# A nanobody against an Mrr-like N-terminal domain

The surface this nanobody covers is mostly helical and rich in charge, with arginines and glutamates surrounding a few leucines and alanines. It belongs to a restriction system protein from Lentisphaeria that contains an Mrr-like N-terminal domain.

Target sequence: MREMILKPEIPEMCRNEIKDFLIELVQRELRNIPDGTQSRRKELCEAILALNPESGERAKLREETGTLVKSWKAQAEQIAGLERLGFTITKGKKHYKMRWQESGYFKTLSASPSDFRTGANGLAEMLAKFF

Starting nanobody: QVQLQESGGGLVQAGGSLRLSCAASGNIFNSFFMGWYRQAPGKEREFVAGIFSTGFPDYADSVKGRFTISRDNAKNTVYLQMNSLKPEDTAVYYCAVAVVTPGRKIKRKDYWGQGTQVTVSS

The two are predicted to dock like this:
Amino acid sequence: MREMILKPEIPEMCRNEIKDFLIELVQRELRNIPDGTQSRRKELCEAILALNPESGERAKLREETGTLVKSWKAQAEQIAGLERLGFTITKGKKHYKMRWQESGYFKTLSASPSDFRTGANGLAEMLAKFF
Amino acid sequence: QVQLQESGGGLVQAGGSLRLSCAASGNIFNSFFMGWYRQAPGKEREFVAGIFSTGFPDYADSVKGRFTISRDNAKNTVYLQMNSLKPEDTAVYYCAVAVVTPGRKIKRKDYWGQGTQVTVSS
């Protein structure tokens, strides 16, 4: 008597990515429900979160990625670290392209080691492409 | 039982920066969300920014690009870095934590701090 959500066949960026993504969506929905609401939607969100703790692996990948691109200066260790995590880094004339493997989505990074435009807010926007 | 202590508010010139801190005591690792709300005189309390236990942040449109939320799990503390402050950011800022309580009846519960004043002069 076990019910489960079938895992889609798309490749995951990390173990438990799809699980953690679904949990995050439910967390966002529950936060947006007004306090004191009595509804089936709220009851379902509460039940799902109580029974399905996140693995944390998606968040760990996001944090590791963020550490490498924070204060981006195109250093060799930043590039090598991103490649180790599964990103493909290609250099263009004015920008690097950061792509997850062979996906169609990417984010541009400065080609200059002295670029100071990647701040905390720019970091969140870059990470939103992948997470 | 969760208690929240805000700090870091104050008076600052437009264009300036402030960093708010919210230290939680008690069992916050059942929380699914920690964040900041604000209330200006004569207005309703509104969401500003927060972070889910999955590590993902959320921001109100009015503060995106200027405010940054972060969390230090070792210190049970959430931070709100506020840059490029505007007079319309003037408000009392409240920290909030939302949990889903385990047990016989599963239930969301919210905890609130007492608030810290932020005033942005032109």
């Amino acid at each position: 008597m076990r019910e489960m959500i079938l895992k889609p066949e798309i490749p995951e960026m990390c173990r438990n990515e799809i699980k953690d993504f679904l949990i995050e969506l439910v967390q966002r929905e529950l936060r947006n429900i007004p306090d004191g609401t009595q509804s089936r939607r709220k009851e379902l969100c509460e039940a799902i979160l109580a029974l399905n703790p996140e693995s944390g692996e998606r968040a760990k990948l996001r944090e590791e990625t963020g550490t490498l691109v924070k204060s981006w200066k195109a250093q060799a260790e930043q590039i090598a670290g991103l490649e180790r995590l599964g990103f493909t880094i290609t250099k263009g004339k004015k920008h690097y392209k950061m792509r997850w493997q062979e996906s169609g989505y990417f984010k541009t990074l400065s080609a200059s080691p002295s670029d100071f435009r990647t701040g905390a807010n720019g970091l969140a926007e870059m990470l939103a492409k992948f997470f | 039982q969760v208690q929240l202590q805000e700090s870091g508010g104050g008076l600052v010139q437009a264009g300036g920066s402030l960093r708010l801190s919210c230290a939680a005591s008690g069992n916050i690792f059942n929380s699914f969300f920690m964040g900041w709300y604000r209330q200006a005189p004569g207005k309703e309390r509104e969401f500003v920014a927060g972070i889910f236990s999955t590590g993902f942040p959320d921001y109100a449109d009015s503060v995106k690009g200027r405010f940054t939320i972060s969390r230090d799990n070792a210190k049970n503390t959430v931070y709100l870095q506020m840059n490029s402050l505007k007079p319309e950011d003037t408000a009392v800022y409240y920290c909030a934590v939302a949990v889903v309580t385990p047990g016989r009846k599963i239930k969301r519960k919210d905890y609130w701090g007492q608030g810290t004043q932020v005033t942005v002069s032109s």

Numbering runs sequentially along each chain, without an antibody numbering scheme. At the start, the binder's CDR1 lies against target Q27, L30, R31 and L49. CDR2 reaches from target E24, Q27, R28 and R31 across to E54, R58, R62 and F131, while CDR3 meets target L30, I33, D35, E46, L49 and A50. The framework also touches target R31, A120 and N121.

Every structure and every effect on binding described here comes from computation, not from experiment. Each step mutates the incumbent, the best design so far, and is compared with it.

## Step 1: G55Y

Binder G55, in CDR2, only grazes target A59 and R62. Replacing it with tyrosine is predicted to diminish binding, so the starting design remains the incumbent.

The variant cannot be placed reliably on the target, leaving no new contacts to read. Glycine needs little room and adopts backbone angles that other residues resist, and the loop may depend on either property.

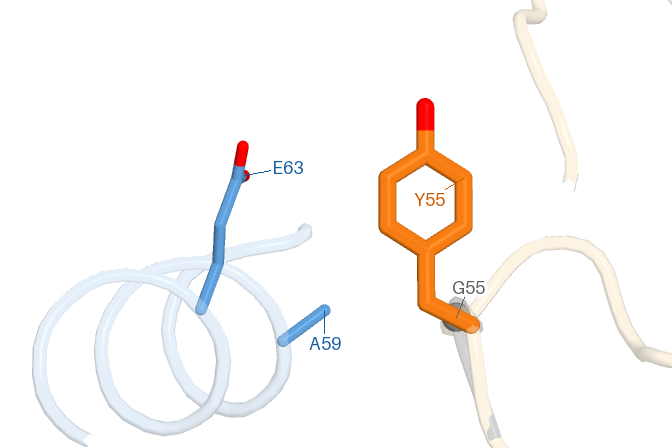
G55Y near target A59 and E63, with the variant laid onto the earlier pose; close-ups show the old side chain in gray, the new one in orange and target residues in blue. Throughout, dashed lines are the polar contacts of just the one model drawn; the discussion ignores those that don't recur across predictions.

## Step 2: G55R and F56Y

Binder G55 now becomes arginine, and its neighbor F56, which rests against target E24, R58, R62 and F131, becomes tyrosine. The modelled interface deteriorates, and neither mutation is kept.

Again there is no trustworthy pose. Arginine would add bulk and positive charge near target R62, while tyrosine adds a hydroxyl that needs a partner. Losing the glycine could explain this result and the previous one, so F56Y cannot be judged separately.

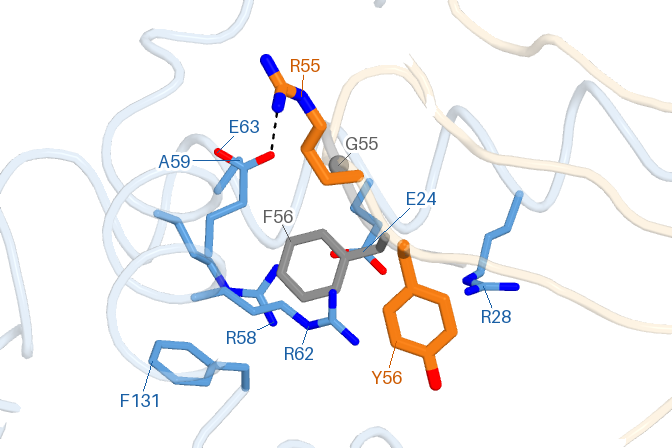
G55R and F56Y with target E24, R28, R58, A59, R62, E63 and F131.

## Step 3: T54K

Binder T54, also in CDR2, contacts target E24 and E54 and hydrogen-bonds to target Q27. Lysine here brings a predicted loss, and the incumbent stands.

The model finds no dependable arrangement for this complex. Although lysine seems a natural match for nearby glutamates, threonine's hydrogen bond may be worth more in this particular design.

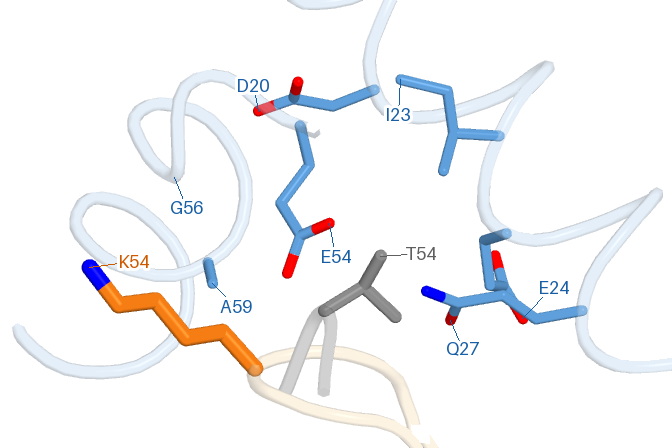
T54K laid onto the earlier pose, with target D20, I23, E24, Q27, E54, G56 and A59.

## Step 4: A98K

Binder A98, at the base of CDR3, has no lasting contact with the target. Lysine is expected to enhance affinity, and A98K enters the incumbent.

The longer side chain reaches target R31 and lies against it. Elsewhere, binder G103 gains a backbone-to-backbone hydrogen bond with target A50, binder R108 forms a salt bridge with target E46, and binder D110 settles against target D35. In exchange, binder T54 loses its hydrogen bond to target Q27, R108 loses its bond to the backbone of target L30, and binder I106 leaves target A50. Since lysine and arginine are both positive, the benefit probably comes from added reach and a reseated CDR3.

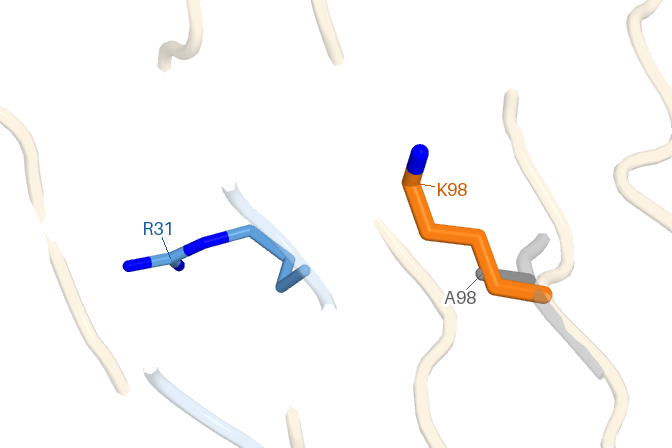
A98K beside target R31.

## Step 5: F52W and I106G

Binder F52, in CDR2, lies across target Q27, R28 and R31, while I106, in CDR3, touches target E46 and A47. Changing them to tryptophan and glycine is predicted to diminish binding, and the pair is dropped.

Tryptophan meets the same residues as phenylalanine, but glycine only brushes target E46 and A50. Among other shifts, binder S53 loses its hydrogen bond to target Q27, and binder F47 parts from target R31. The larger ring may crowd its neighbors, or glycine may leave a gap; this step cannot distinguish the two.

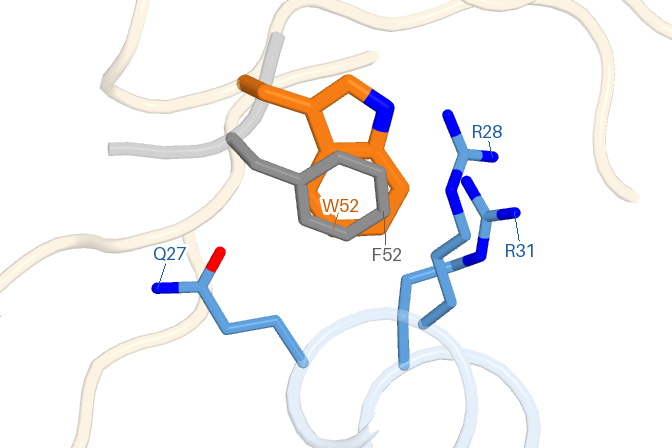
F52W with target Q27, R28 and R31.

## Step 6: F32Y and K98M

Binder F32, in CDR1, nestles among target Q27, L30, R31 and L49, and binder K98 leans on target R31. With tyrosine and methionine in their places, the modelled interface deteriorates. The incumbent keeps F32 and K98.

Both new residues retain their predecessors' partners. However, the bond from binder G103 to target A50 and the salt bridge from binder R108 to target E46, which arrived with A98K, disappear. This suggests that lysine offers more than length, although the tyrosine could also be responsible.

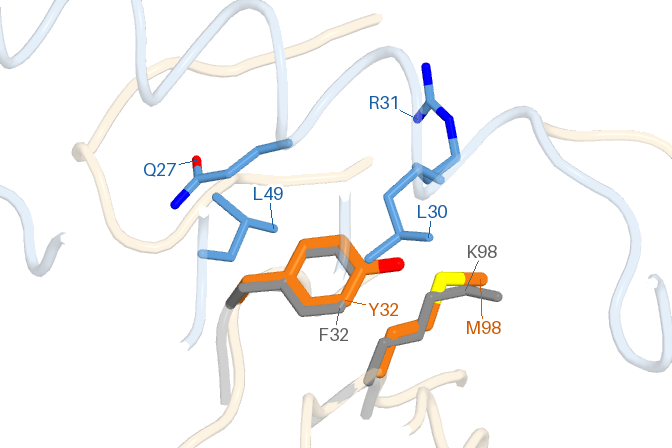
F32Y and K98M with target Q27, L30, R31 and L49.

## Step 7: I106L

Binder I106 sits against target E46 and A47. Its isomer leucine is expected to reduce affinity and is not carried forward.

Leucine touches the same residues, and nothing else changes noticeably, so the contacts do not explain the result.

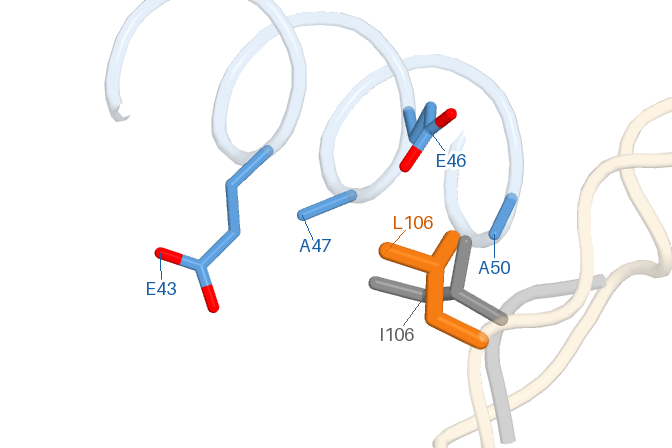
I106L with target E43, E46, A47 and A50.

## Step 8: F33L and I106R

Binder F33, in CDR1, rests on target R31 and becomes leucine, while binder I106, against target E46 and A47, becomes arginine. The outcome is a predicted gain, and both mutations join A98K in the incumbent.

Leucine makes only faint contact with target R31, and binder F32 and K98 also stop pressing against it. Instead, K98 and the binder's framework residue Y37 hydrogen-bond to the R31 backbone, and binder T68 gains a hydrogen bond to target N121. R106 extends along target E46, A47 and A50.

The smaller leucine may open access to the target backbone. Arginine may suit an acidic helix, though it forms no salt bridge here. Neither mutation is tested alone, so the credit belongs to the pair.

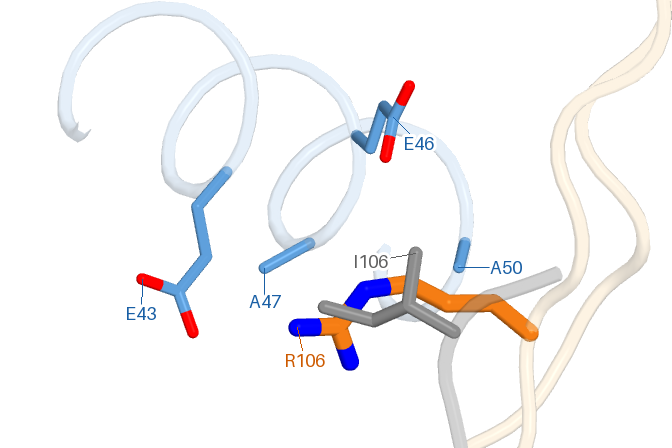
I106R with target E43, E46, A47 and A50.

## Step 9: G103S

The backbone of binder G103, in CDR3, hydrogen-bonds to that of target A50. Serine is predicted to diminish binding, so glycine stays.

S103 keeps no persistent contact with the target. A backbone bond can still depend on the side chain, and even a small one may prevent the turn or close approach that this bond requires.

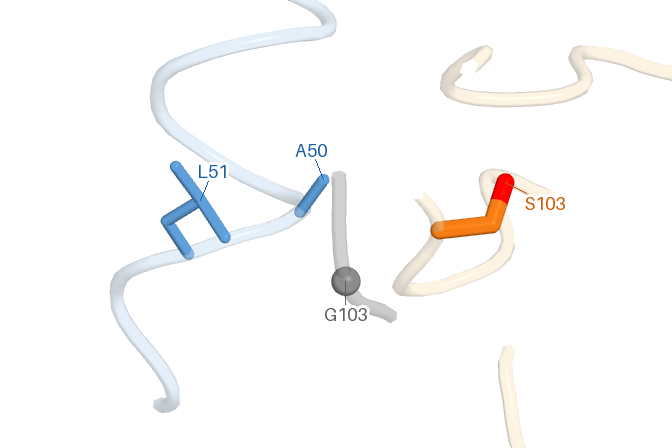
G103S near target A50 and L51.

## Step 10: F52R

Binder F52 spans target Q27, R28 and R31. With arginine in its place, the modelled interface deteriorates, and the incumbent is unchanged.

R52 shifts toward target E24, hydrogen-bonds to target Q27 and forms a salt bridge with target E54, but it also approaches the like charge of target R58. Binder S53 loses its hydrogen bonds to target Q27 and E54, and binder F56 separates from target F131. The arginine appears to take over its neighbor's partners while abandoning the surface that the ring covered.

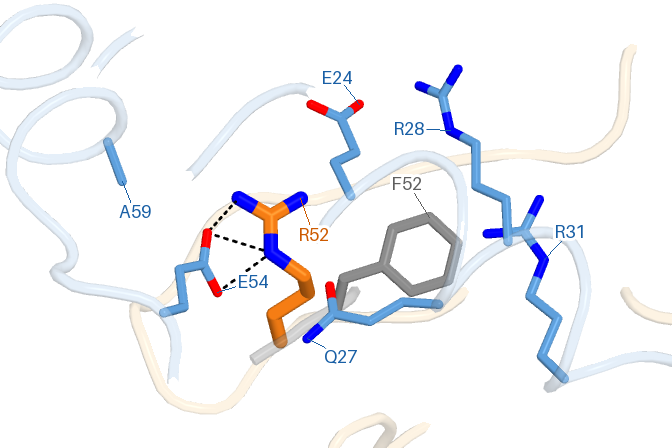
F52R with target E24, Q27, R28, R31, E54 and A59.

## Step 11: D58A and R108H

Binder D58, in CDR2, forms salt bridges with target R28 and R31. Binder R108, in CDR3, contacts target L30 and D35, hydrogen-bonds to the backbone of target I33 and pairs with target E46. Substituting alanine and histidine, respectively, produces a large predicted loss, and both are discarded.

The nanobody adopts a different pose. A58 has no stable partner, while H108 lies against target Q27, L30 and R31 and bonds to the Q27 backbone. The original charge pairs probably help fix the binder's orientation, though their separate contributions are unknown.

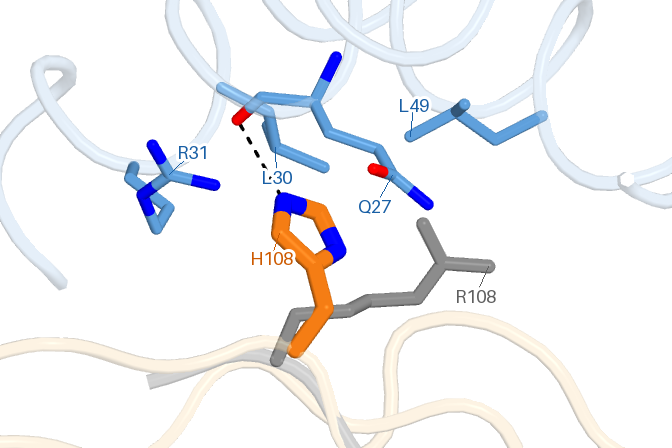
R108H with target Q27, L30, R31 and L49, the old binder laid onto the new pose.

## Step 12: S53I and P57N

Within CDR2, binder S53 hydrogen-bonds to target Q27 and E54, and binder P57 lightly touches target R62. Changing them to isoleucine and asparagine is expected to reduce affinity sharply, so the incumbent holds.

No convincing pose emerges. Isoleucine cannot make serine's side-chain hydrogen bonds, and removing proline may loosen the loop; either could account for the result.

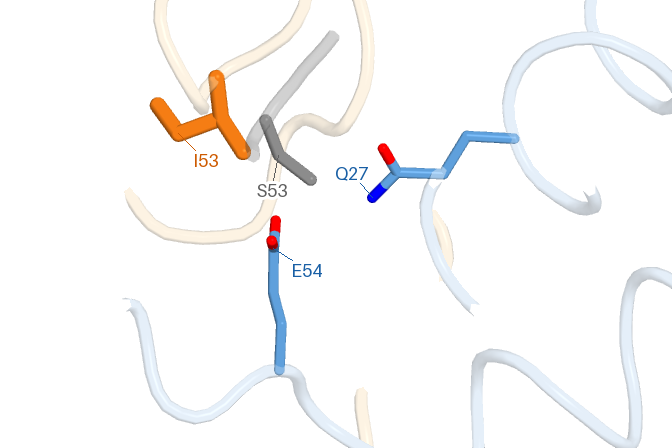
S53I with target Q27 and E54.

## Step 13: F32Y

Binder F32 now contacts target Q27, L30 and L49, and this time it becomes tyrosine with no accompanying mutation. The modelled interface deteriorates substantially, and phenylalanine is retained.

The ring keeps its neighbors, but binder Y37 and K98 lose their hydrogen bonds to the target R31 backbone, and binder D110 loses a backbone bond to target D35. New salt bridges from binder K98 and R108 to D35 do not make up for it. The hydroxyl may fit poorly beside the target's leucines, which could also have contributed in step 6.

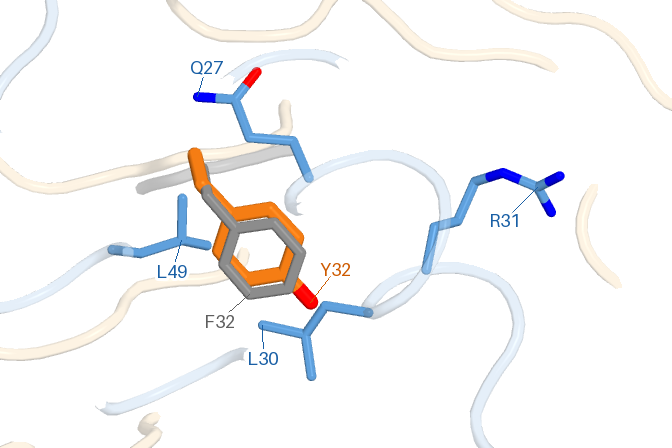
F32Y with target Q27, L30, R31 and L49.

## Step 14: D110E

Binder D110, in CDR3, lies against target D35 despite their like charges, with hydrogen bonds involving the backbone of each. Lengthening it to glutamate is predicted to diminish binding greatly, and the mutation is set aside.

E110 keeps the repulsion but loses the hydrogen bonds. As in step 13, binder Y37 and K98 release the target R31 backbone, while K98 and R108 pair with target D35. Binder R106 also gains a salt bridge with target E43. Aspartate's shorter reach seems to support a network that these added charge pairs cannot replace.

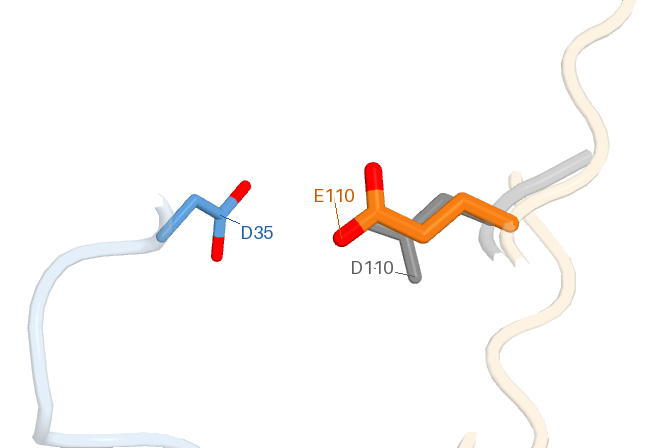
D110E beside target D35, the old binder laid onto the new pose.

## Step 15: T54K

The mutation from step 3 returns in an incumbent where binder T54 touches only target E54. Here lysine is predicted to boost binding, and it is carried forward.

K54 contacts target E54 and G56, without a salt bridge. Threonine's hydrogen bond to target Q27 has been absent since step 4, so replacing it may now cost less. The contacts do not fully explain the reversal, but it shows that a mutation's predicted effect depends on the rest of the design.

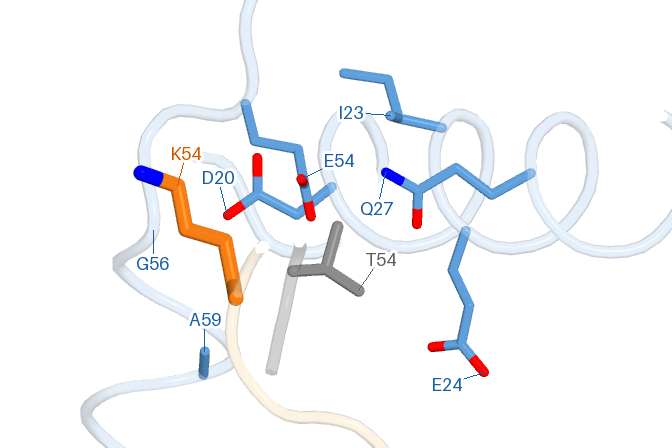
T54K with target D20, I23, E24, Q27, E54, G56 and A59.

## Step 16: S53K and D58N

Binder S53 bonds to target Q27 and E54, and binder D58 pairs with target R28 and R31. Lysine and asparagine at these respective positions bring a large predicted loss, leaving the incumbent as it is.

The complex has no reliable pose. Lysine may be too long for serine's site, and asparagine lacks the charge that attracts the arginines. Steps 11 and 12 point the same way, but neither position is ever changed alone.

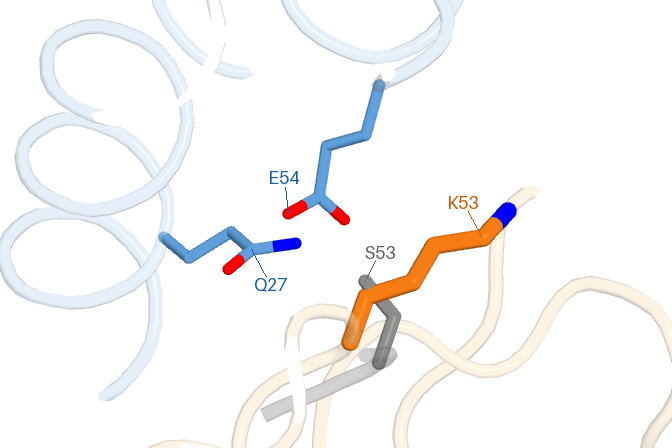
S53K laid onto the earlier pose, with target Q27 and E54.

## The final design

The best design carries F33L, T54K, A98K and I106R. It is predicted to bind far better than the starting nanobody, with moderate confidence in the modelled interface.

Final nanobody: QVQLQESGGGLVQAGGSLRLSCAASGNIFNSFLMGWYRQAPGKEREFVAGIFSKGFPDYADSVKGRFTISRDNAKNTVYLQMNSLKPEDTAVYYCAVKVVTPGRKRKRKDYWGQGTQVTVSS

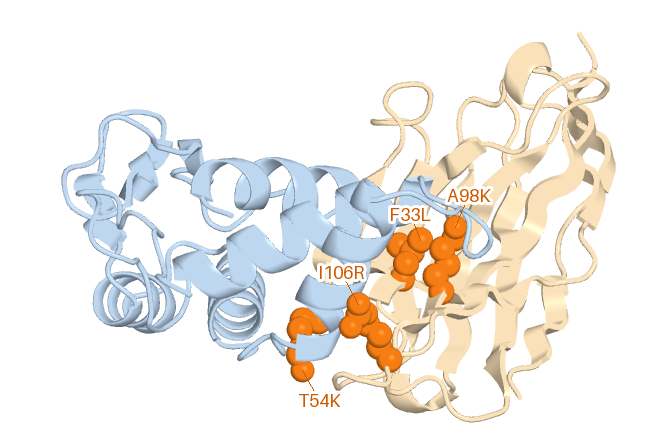
The final complex, with the target in pale blue, the binder in pale orange and side chains that differ from the start as orange spheres.

## What this target wants from a binder

Along the target helix bearing Q27, R28, L30 and R31, the predictions favor phenylalanine at binder positions 32 and 52, a small hydrogen-bonding serine at 53 and a negative aspartate at 58. The evidence for 53 and 58 comes only from paired mutations. Binder Y37 and K98 hold the target R31 backbone, an arrangement that appears once L33 and R106 are introduced together. Binder F56 covers the neighboring patch around target R58, R62 and F131.

Toward target D35 and the helix from E46 to A50, the predictions favor long, positive side chains at binder 106 and 108 and a short aspartate at 110. Glycine is preferred at binder 55 and 103, while lysine at 54 helps only in the later design.

The models argue against adding side chains at those glycines, a hydroxyl at binder 32, arginine at 52 or extra length at 110. They also discourage trading established hydrogen bonds for new salt bridges, an exchange that repeatedly accompanies a predicted loss on this charged surface.